A proline in a loop, preceded by two glycines and an arginine, was the landmark of this site on a bacterial regulatory protein. The binder was a helical miniprotein of 66 residues. All structures and binding effects described here were computed estimates, and confirming them would take experiments.

Target sequence: MKRIPVDTTKLRILAAGQPAPATNPDGSPRLNRAGQALTNVPVLVLAEGGRPESVNVRVPSPVPPLGDLAPLRFTGLVAWHWTLDNGRSGVSLTAEAVHVDGAPKAASAGSR

Starting binder sequence: SAEEEQERRKRSVRREFRKYLRKLLRAGDLEGMKEQKKLAFKHKGSLRESLVRMVDRFIREARRRQ

Here is the predicted structure of the unmutated complex.
């Protein structure tokens, strides 16, 4: 199983730096399958009784500036396990969107 | 106020770090503490300073127990 939806109901996710464009090793913009540019959002993840974790969550650009330790909520957060040819492995996080928790929702004209 | 909320968030982060460091100390897991020190260095300002000091205290105690 390579992709796992992440249950965030018992997690606190805090901004841990400013979002930055995700790039490929050659410096070109990293794109998702839809051709959207991606942004790395550095976060601190706190779980009850668990290890504090520092990770990046990749989301489609743009992402607004985030306050230090601002509480974040991600839409469609998934974990993805990868393995390189040399046997190294890791976990990546992606989401469809990020919001500052408690921010006004659906203020845009783009409501469905 | 915004300053009070920021301080509450910093205290909460420190509390979670301390809880986990206590688990590592009970397990004698010095390598785990070194990893938490790397995480502490990713923060800024007073929070970074306090987290690094906290981890160093736990590392010293873990070494004393060996």
């Amino acid at each position: 199983m390579k992709r796992i939806p992440v249950d965030t109901t018992k997690l606190r996710i805090l901004a841990a730096g400013q979002p930055a464009p995700a790039t490929n090793p050659d410096g070109s913009p990293r794109l998702n399958r839809a051709g959207q540019a991606l942004t790395n959002v550095p976060v601190l993840v706190l779980a009850e009784g668990g290890r504090p974790e520092s990770v990046n969550v990749r989301v489609p650009s743009p992402v607004p500036p985030l306050g230090d330790l601002a509480p974040l909520r991600f839409t469609g957060l998934v974990a993805w396990h990868w393995t390189l040819d040399n046997g190294r492995s890791g976990v990546s996080l992606t989401a469809e969107a990020v919001h500052v928790d408690g921010a006004p929702k659906a203020a845009s004209a783009g409501s469905r | 106020s915004a300053e009070e909320e920021q301080e509450r968030r910093k205290r909460s982060v420190r509390r979670e770090f301390r809880k986990y460091l206590r688990k590592l100390l009970r397990a004698g897991d010095l390598e785990g503490m070194k990893e938490q020190k790397k995480l502490a260095f990713k923060h800024k300002g007073s929070l970074r300073e306090s987290l690094v000091r906290m981890v160093d205290r736990f590392i010293r105690e873990a070494r004393r127990r060996q």

That proline, the target's P52, lay against the binder's F17, Y20 and L39. Nearby target strands offered L44 and L46 to the binder's V13 and E16, while a second target loop presented D68, L69 and P71 to the binder's Q6, R9 and L47. Each mutant was made from the best design so far, called the working design, and compared with it. Substitutions always refer to the binder.

The first mutant combined R9F and S12W in helix 1 with H43F in the loop after helix 2, and predicted affinity fell steeply. R9 had rested on the target's L69 and P71, S12 had hydrogen-bonded to the target's R12, and H43 had lain against its L44. The mutant could not be placed reliably on the target. The new aromatic rings may have crowded the interface, but no single one could be blamed.

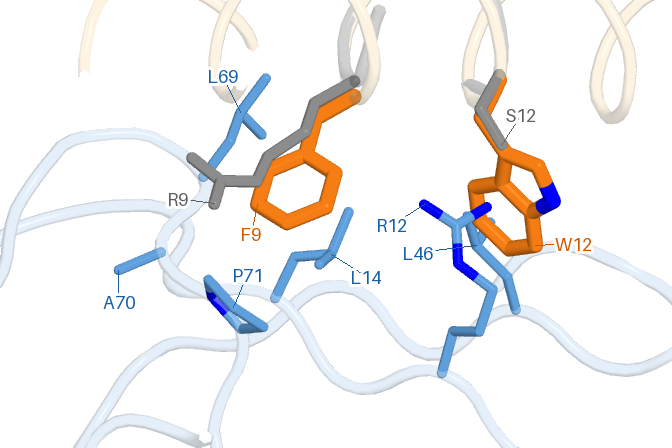
R9F and S12W laid onto the earlier design's pose near R12, L46, L69 and P71, with old side chains gray, new ones orange and target residues blue. In every panel, a dashed line is a polar contact in that particular model; the text goes by what most predictions agree on, which may be fewer bonds.

S12N, L39S and L47F, one in each helix, were together predicted to impair binding severely. No dependable pose emerged. L39 had spanned the target's L44, P52, E53 and S54, a surface that a small, polar serine could hardly cover. S12's hydrogen bond and L47's contact with the target's L69 were also at stake, so the cause remained open.

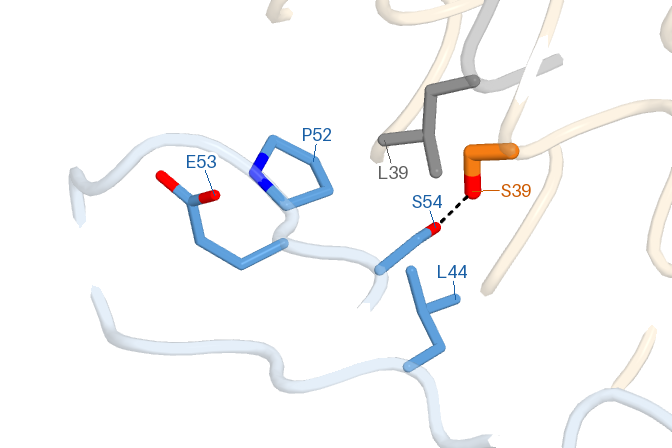
L39S beside the target's L44, P52, E53 and S54.

Q6L, near the start of helix 1, was predicted to improve binding. Glutamine had made a hydrogen bond to the target's D68, whereas leucine lay against both D68 and L69. An exposed hydrogen bond often earns little because water competes for both partners, so covering nonpolar surface was probably the better bargain. This mutant became the working design.

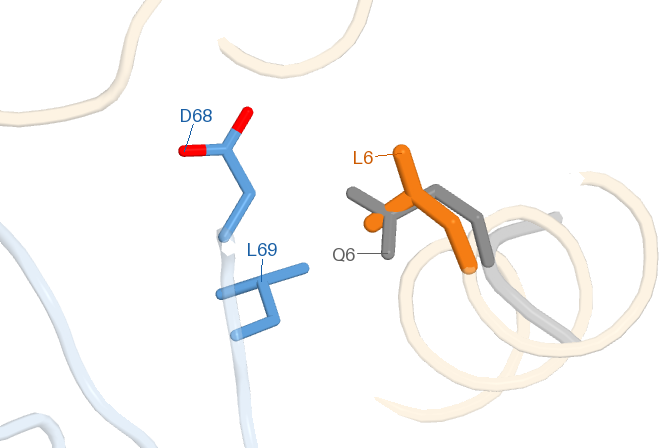
Q6L beside the target's D68 and L69.

With R9Y, about a helical turn further along, predicted affinity dropped sharply. Tyrosine touched the target's L69 and P71 just as arginine had, so the contacts did not explain the drop. One possibility was that arginine's flexibility and positive charge suited a loop containing the acidic D68 better than a rigid, neutral ring did.

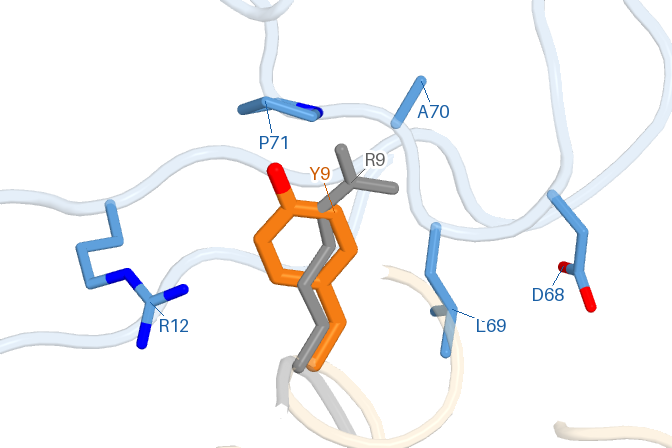
R9Y with the target's R12, D68, L69, A70 and P71.

R9K, at the same position, was predicted to impair binding. Lysine kept the positive charge and the contact with the target's L69, but no longer reached P71. Charge alone was apparently insufficient, and arginine's longer reach and flat guanidinium group may have mattered as well. R9 stayed.

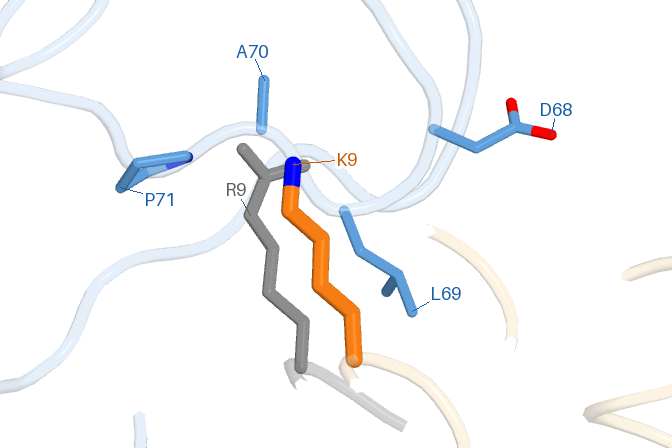
R9K beside the target's D68, L69, A70 and P71.

The next mutant joined L6Y and E16R in helix 1 to Q36E in helix 2, and a large loss of affinity was predicted. Previously L6 had covered the target's D68 and L69, E16 had leaned on L46, and Q36 had grazed R51 and P52. The mutant's placement was too uncertain to read new contacts. Added bulk at position 6 and charge reversal at 16 were both plausible culprits.

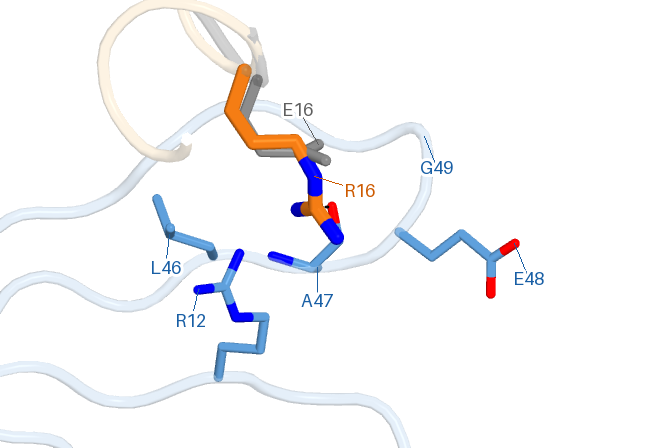
E16R near the target's R12, L46, A47, E48 and G49.

Predicted affinity fell when L6S, R9Y and Q36F were made together. Serine only brushed the target's D68, giving up leucine's coverage, while tyrosine again lay on L69 and P71. Phenylalanine settled against R51 and P52. Elsewhere, the binder's H43 met the target's A16 and its S46 hydrogen-bonded to D68. These gains may explain why the penalty was milder than for R9Y alone, but the working design stood.

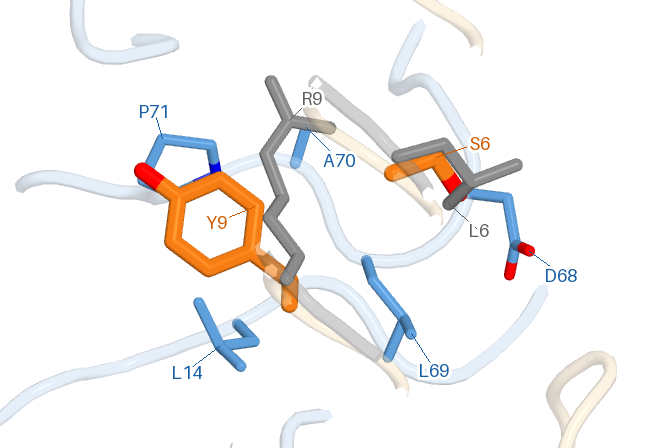
R9Y and L6S with the target's L14, D68, L69, A70 and P71.

K10Q and K19Q in helix 1, with K42L in helix 2, were predicted to impair binding greatly. Positions 10 and 42 skimmed the target's L69 and S54, respectively, both before and after, and position 19 lost a faint contact with E48. Such small changes did not account for the result. Removing three positive charges might have weakened longer-range attraction to the target's acidic residues.

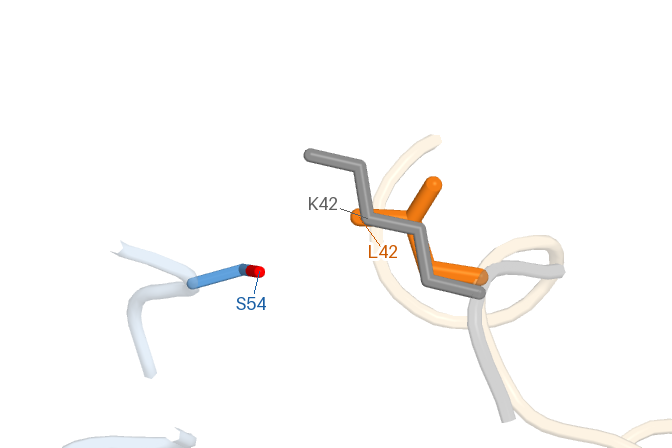
K42L beside the target's S54.

Helix 1 then received R9K, V13M and Y20P, and predicted affinity plunged. No credible pose was found. V13 had sat on the target's L44, and Y20 had stretched across G50, R51 and P52. Proline lacks the backbone NH that a helix needs, so it may have distorted the helix besides removing the ring. R9K had already been unfavorable alone, and V13M could not be judged separately.

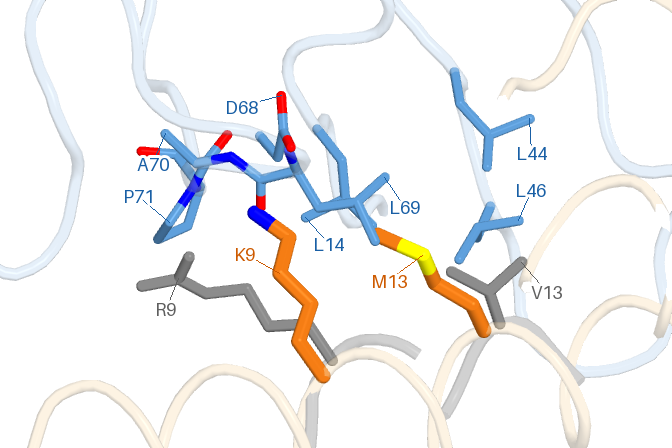
V13M and R9K laid onto the earlier design's pose near the target's L44, L46, D68, L69 and P71.

Q36M, in helix 2, left predicted affinity essentially unchanged. Glutamine had only just reached the target's R51 and P52, and methionine made firmer contact with P52. A nonpolar chain was a reasonable partner for the proline ring, but the extra packing brought no evident benefit. Q36 was retained.

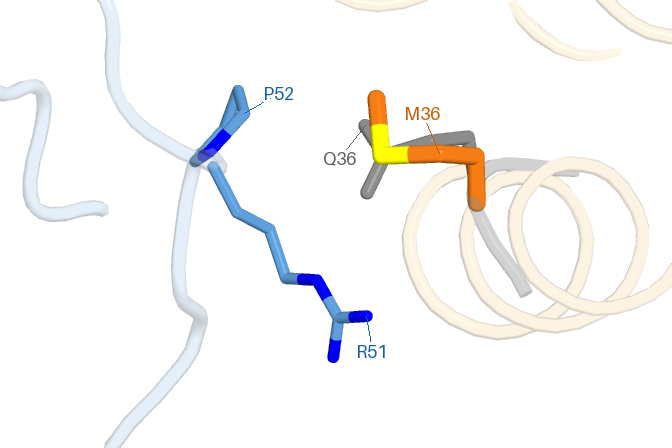
Q36M beside the target's R51 and P52.

The single substitution Y20D in helix 1 was predicted to impair binding drastically. Tyrosine had covered the target's G50, R51 and P52, and with aspartate the binder had no well-defined position. An acid might have seemed a natural partner for R51. However, aromatic faces pack well on proline rings and glycine backbone, and a short, charged side chain probably could not replace that broad contact.

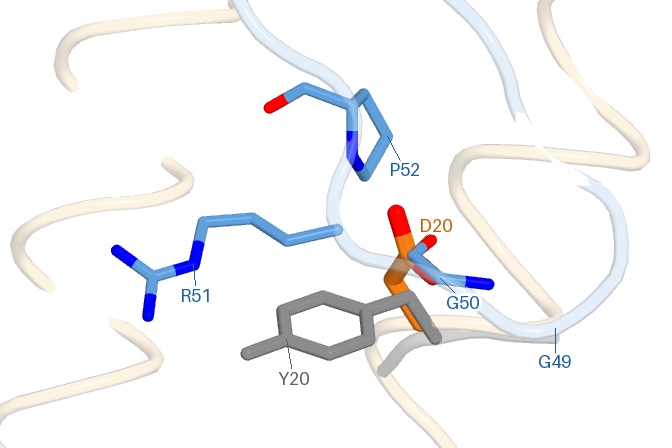
Y20D laid onto the earlier design's pose beside the target's G49, G50, R51 and P52.

For L6I, predicted affinity held about level. Isoleucine lay on the target's D68 without leucine's contact to L69, and the binder's R9 lost touch with P71. Neither of those particular contacts therefore seemed essential, and a medium-sized aliphatic side chain at position 6 may have been enough. The working design kept leucine.

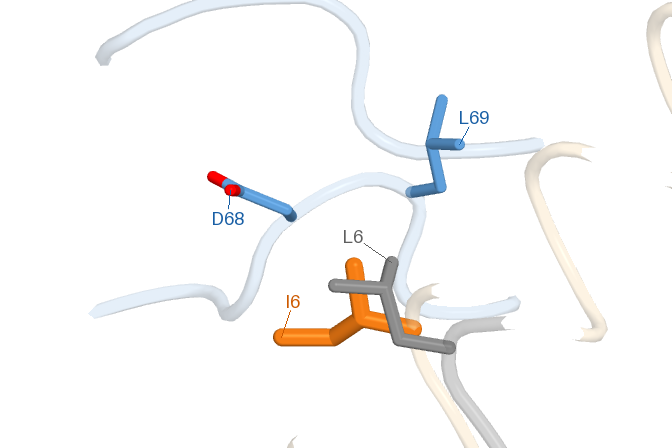
L6I beside the target's D68 and L69.

Predicted affinity rose with K10R in helix 1 plus S46E and V55I in helix 3. Arginine grazed the target's L69 as lysine had, and positions 46 and 55 made no lasting target contact in either form. The binder's F17, however, gained packing on the target's L44. The substitutions may have subtly adjusted the helical bundle, though none could be credited individually. All three entered the working design, in which R9 and Q36 hydrogen-bonded to the target backbone at D68 and P52, respectively.

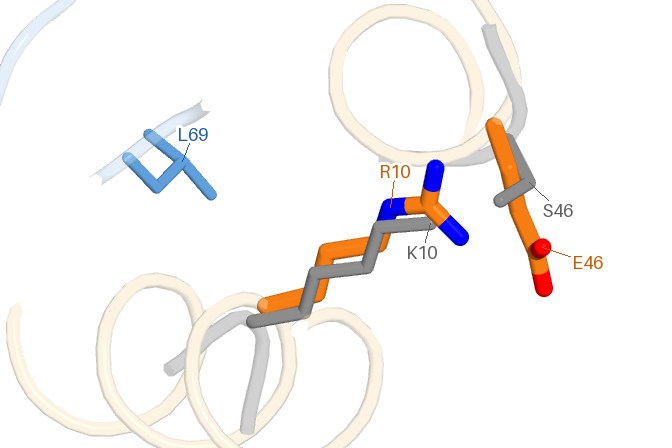
K10R and S46E, with the target's L69.

A mutant carrying K23H in helix 1, Q36Y in helix 2 and H43L in the following loop showed a steep fall in predicted affinity. K23 had hydrogen-bonded to the backbone of the target's G49, but the shorter histidine made no steady contact. Tyrosine traded Q36's backbone hydrogen bond for packing on R51 and P52. Leucine gave up histidine's contact with L44 and merely brushed A16. Losing the polar anchors on the P52 loop was a plausible cause, though not an isolated one.

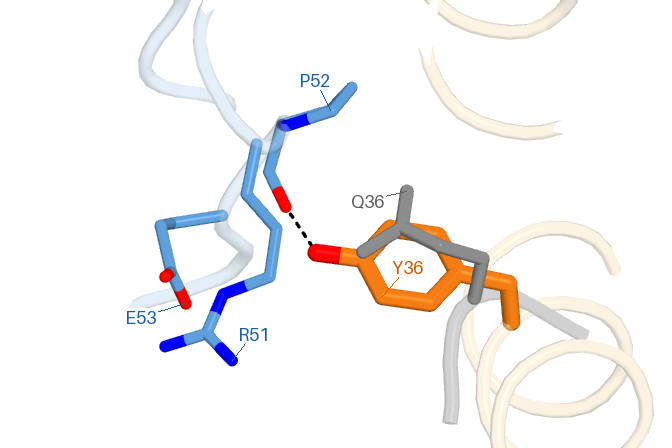
Q36Y beside the target's R51, P52 and E53.

R9E, E16D and Q36D together were predicted to impair binding heavily. The mutant had no trustworthy pose. Neither glutamate at 9 nor aspartate at 36 would normally donate the hydrogen bonds that R9 and Q36 had made to the target backbone, and aspartate at 16 offered less chain to lay on L46. Added negative charge near the target's D68 may have compounded the problem.

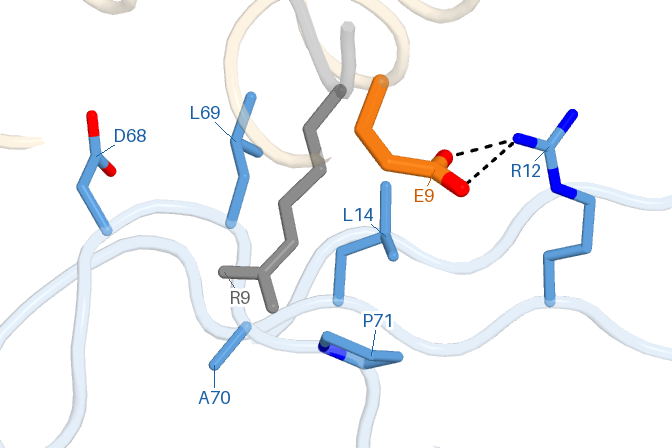
R9E with the target's R12, L14, D68, L69, A70 and P71.

F41E in helix 2, H43L in the loop and S50R in helix 3 were jointly predicted to improve binding. Positions 41 and 50 had no steady contact with the target before or after, and leucine at 43 again left the target's L44 for a light touch on A16. The interface thus offered no clear explanation, and the benefit may have come from within the binder. H43L was evidently tolerable in this company, which cast more suspicion on K23H and Q36Y in the earlier mutant. All three substitutions were carried forward.

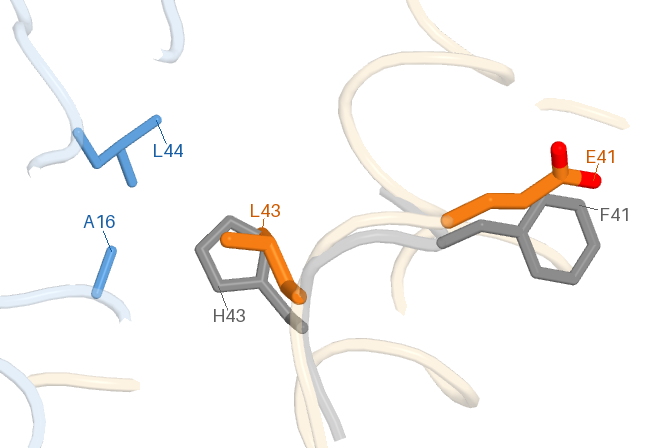
H43L and F41E, with the target's A16 and L44.

With L6K, Y20M and L43I, predicted affinity fell a long way. Lysine lost leucine's hold on the target's D68 and L69, despite its charge being complementary to D68. Methionine kept R51 and P52 but missed G50, and isoleucine skimmed L44 instead of A16. The binder shifted on the target, and its K23 lost the hydrogen bond to G49. Loosening helix 1 at both ends of its contact face probably contributed.

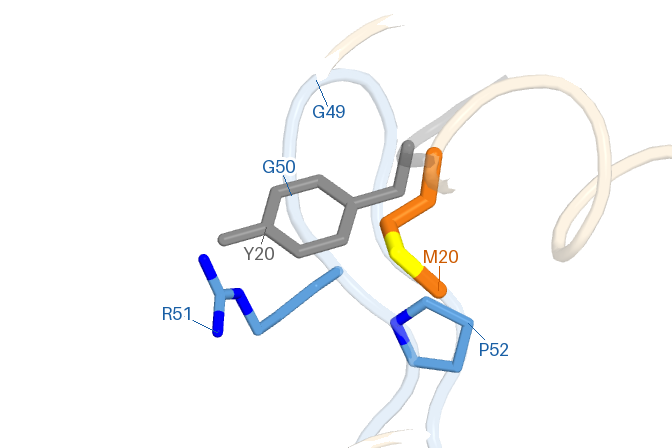
Y20M beside the target's G49, G50, R51 and P52.

F17W, in the middle of helix 1, was predicted to impair binding. Tryptophan lay on the target's L44 and P52 as phenylalanine had, and the binder's R10 gained packing on L69. In helix 2, however, both Q36's hydrogen bond and L39's packing to the target's P52 disappeared. The larger ring seemed to have pushed its neighbors off the proline, so F17 stayed.

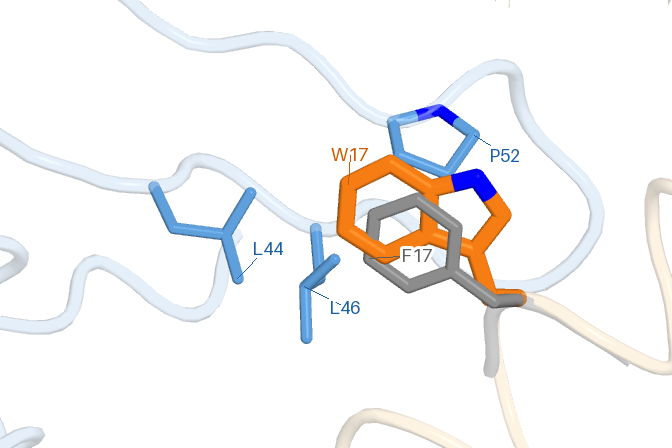
F17W with the target's L44, L46 and P52.

L6Q and I55V restored two starting residues alongside L43P in the loop, and predicted affinity fell markedly. Glutamine exchanged packing on the target's D68 and L69 for a hydrogen bond to the D68 backbone. Proline grazed L44 instead of A16, and position 55 still made no steady target contact. The binder's K42 gained packing on S54, but F17 lost L44 and Q36 lost its bond to P52. Undoing Q6L probably cost something, and proline may also have reshaped the loop.

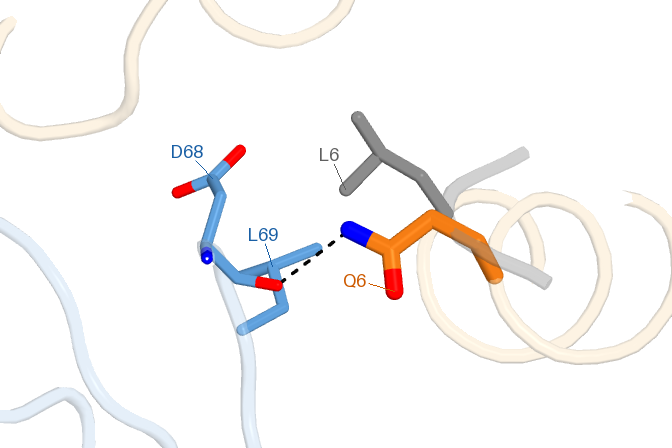
L6Q beside the target's D68 and L69.

The best design overall was therefore the one that had acquired Q6L, then K10R, S46E and V55I, and then F41E, H43L and S50R. Its predicted affinity was far higher than that of the starting binder, and its interface was modelled with confidence.

Final binder sequence: SAEEELERRRRSVRREFRKYLRKLLRAGDLEGMKEQKKLAEKLKGELRERLVRMIDRFIREARRRQ

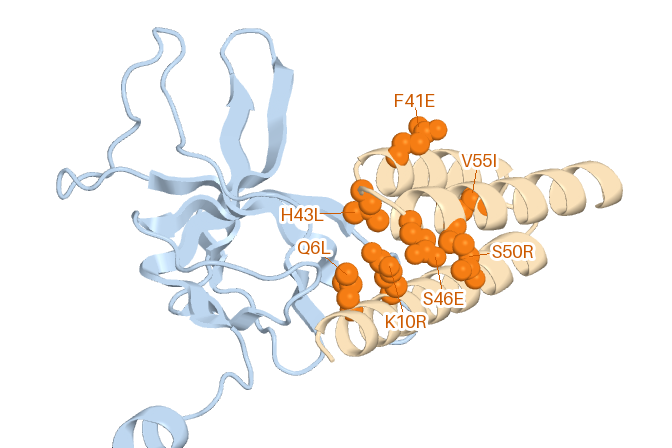
The whole final complex, with the target pale blue, the binder pale orange and the side chains that differ from the start as orange spheres.

The predictions favored a binder that gripped both target loops and covered the strand leucines between them. At the P52 loop, this meant tyrosine at binder position 20 and phenylalanine, rather than the bulkier tryptophan, at 17. L39 packed alongside them, K23 hydrogen-bonded to the G49 backbone, and Q36 to the P52 backbone, although methionine had served about equally at 36 in an earlier design. At the D68 and L69 loop, they favored leucine or isoleucine at 6 and arginine at 9, supported by L47. The binder's V13 and E16 covered the target's L44 and L46, its S12 bonded to the target's R12, and its K19 formed a salt bridge with E48. None of these supporting residues was tested alone, and E16 remained close to the like-charged E48.

The predictions most clearly disfavored aspartate at 20, tyrosine or lysine at 9, and tryptophan at 17. Less directly, they argued against polar residues at 6, stripping the binder's lysines, adding acids at the interface and introducing prolines. They rewarded preserving the fit around the target's P52, and some of the predicted gains came with substitutions that hardly touched the target at all.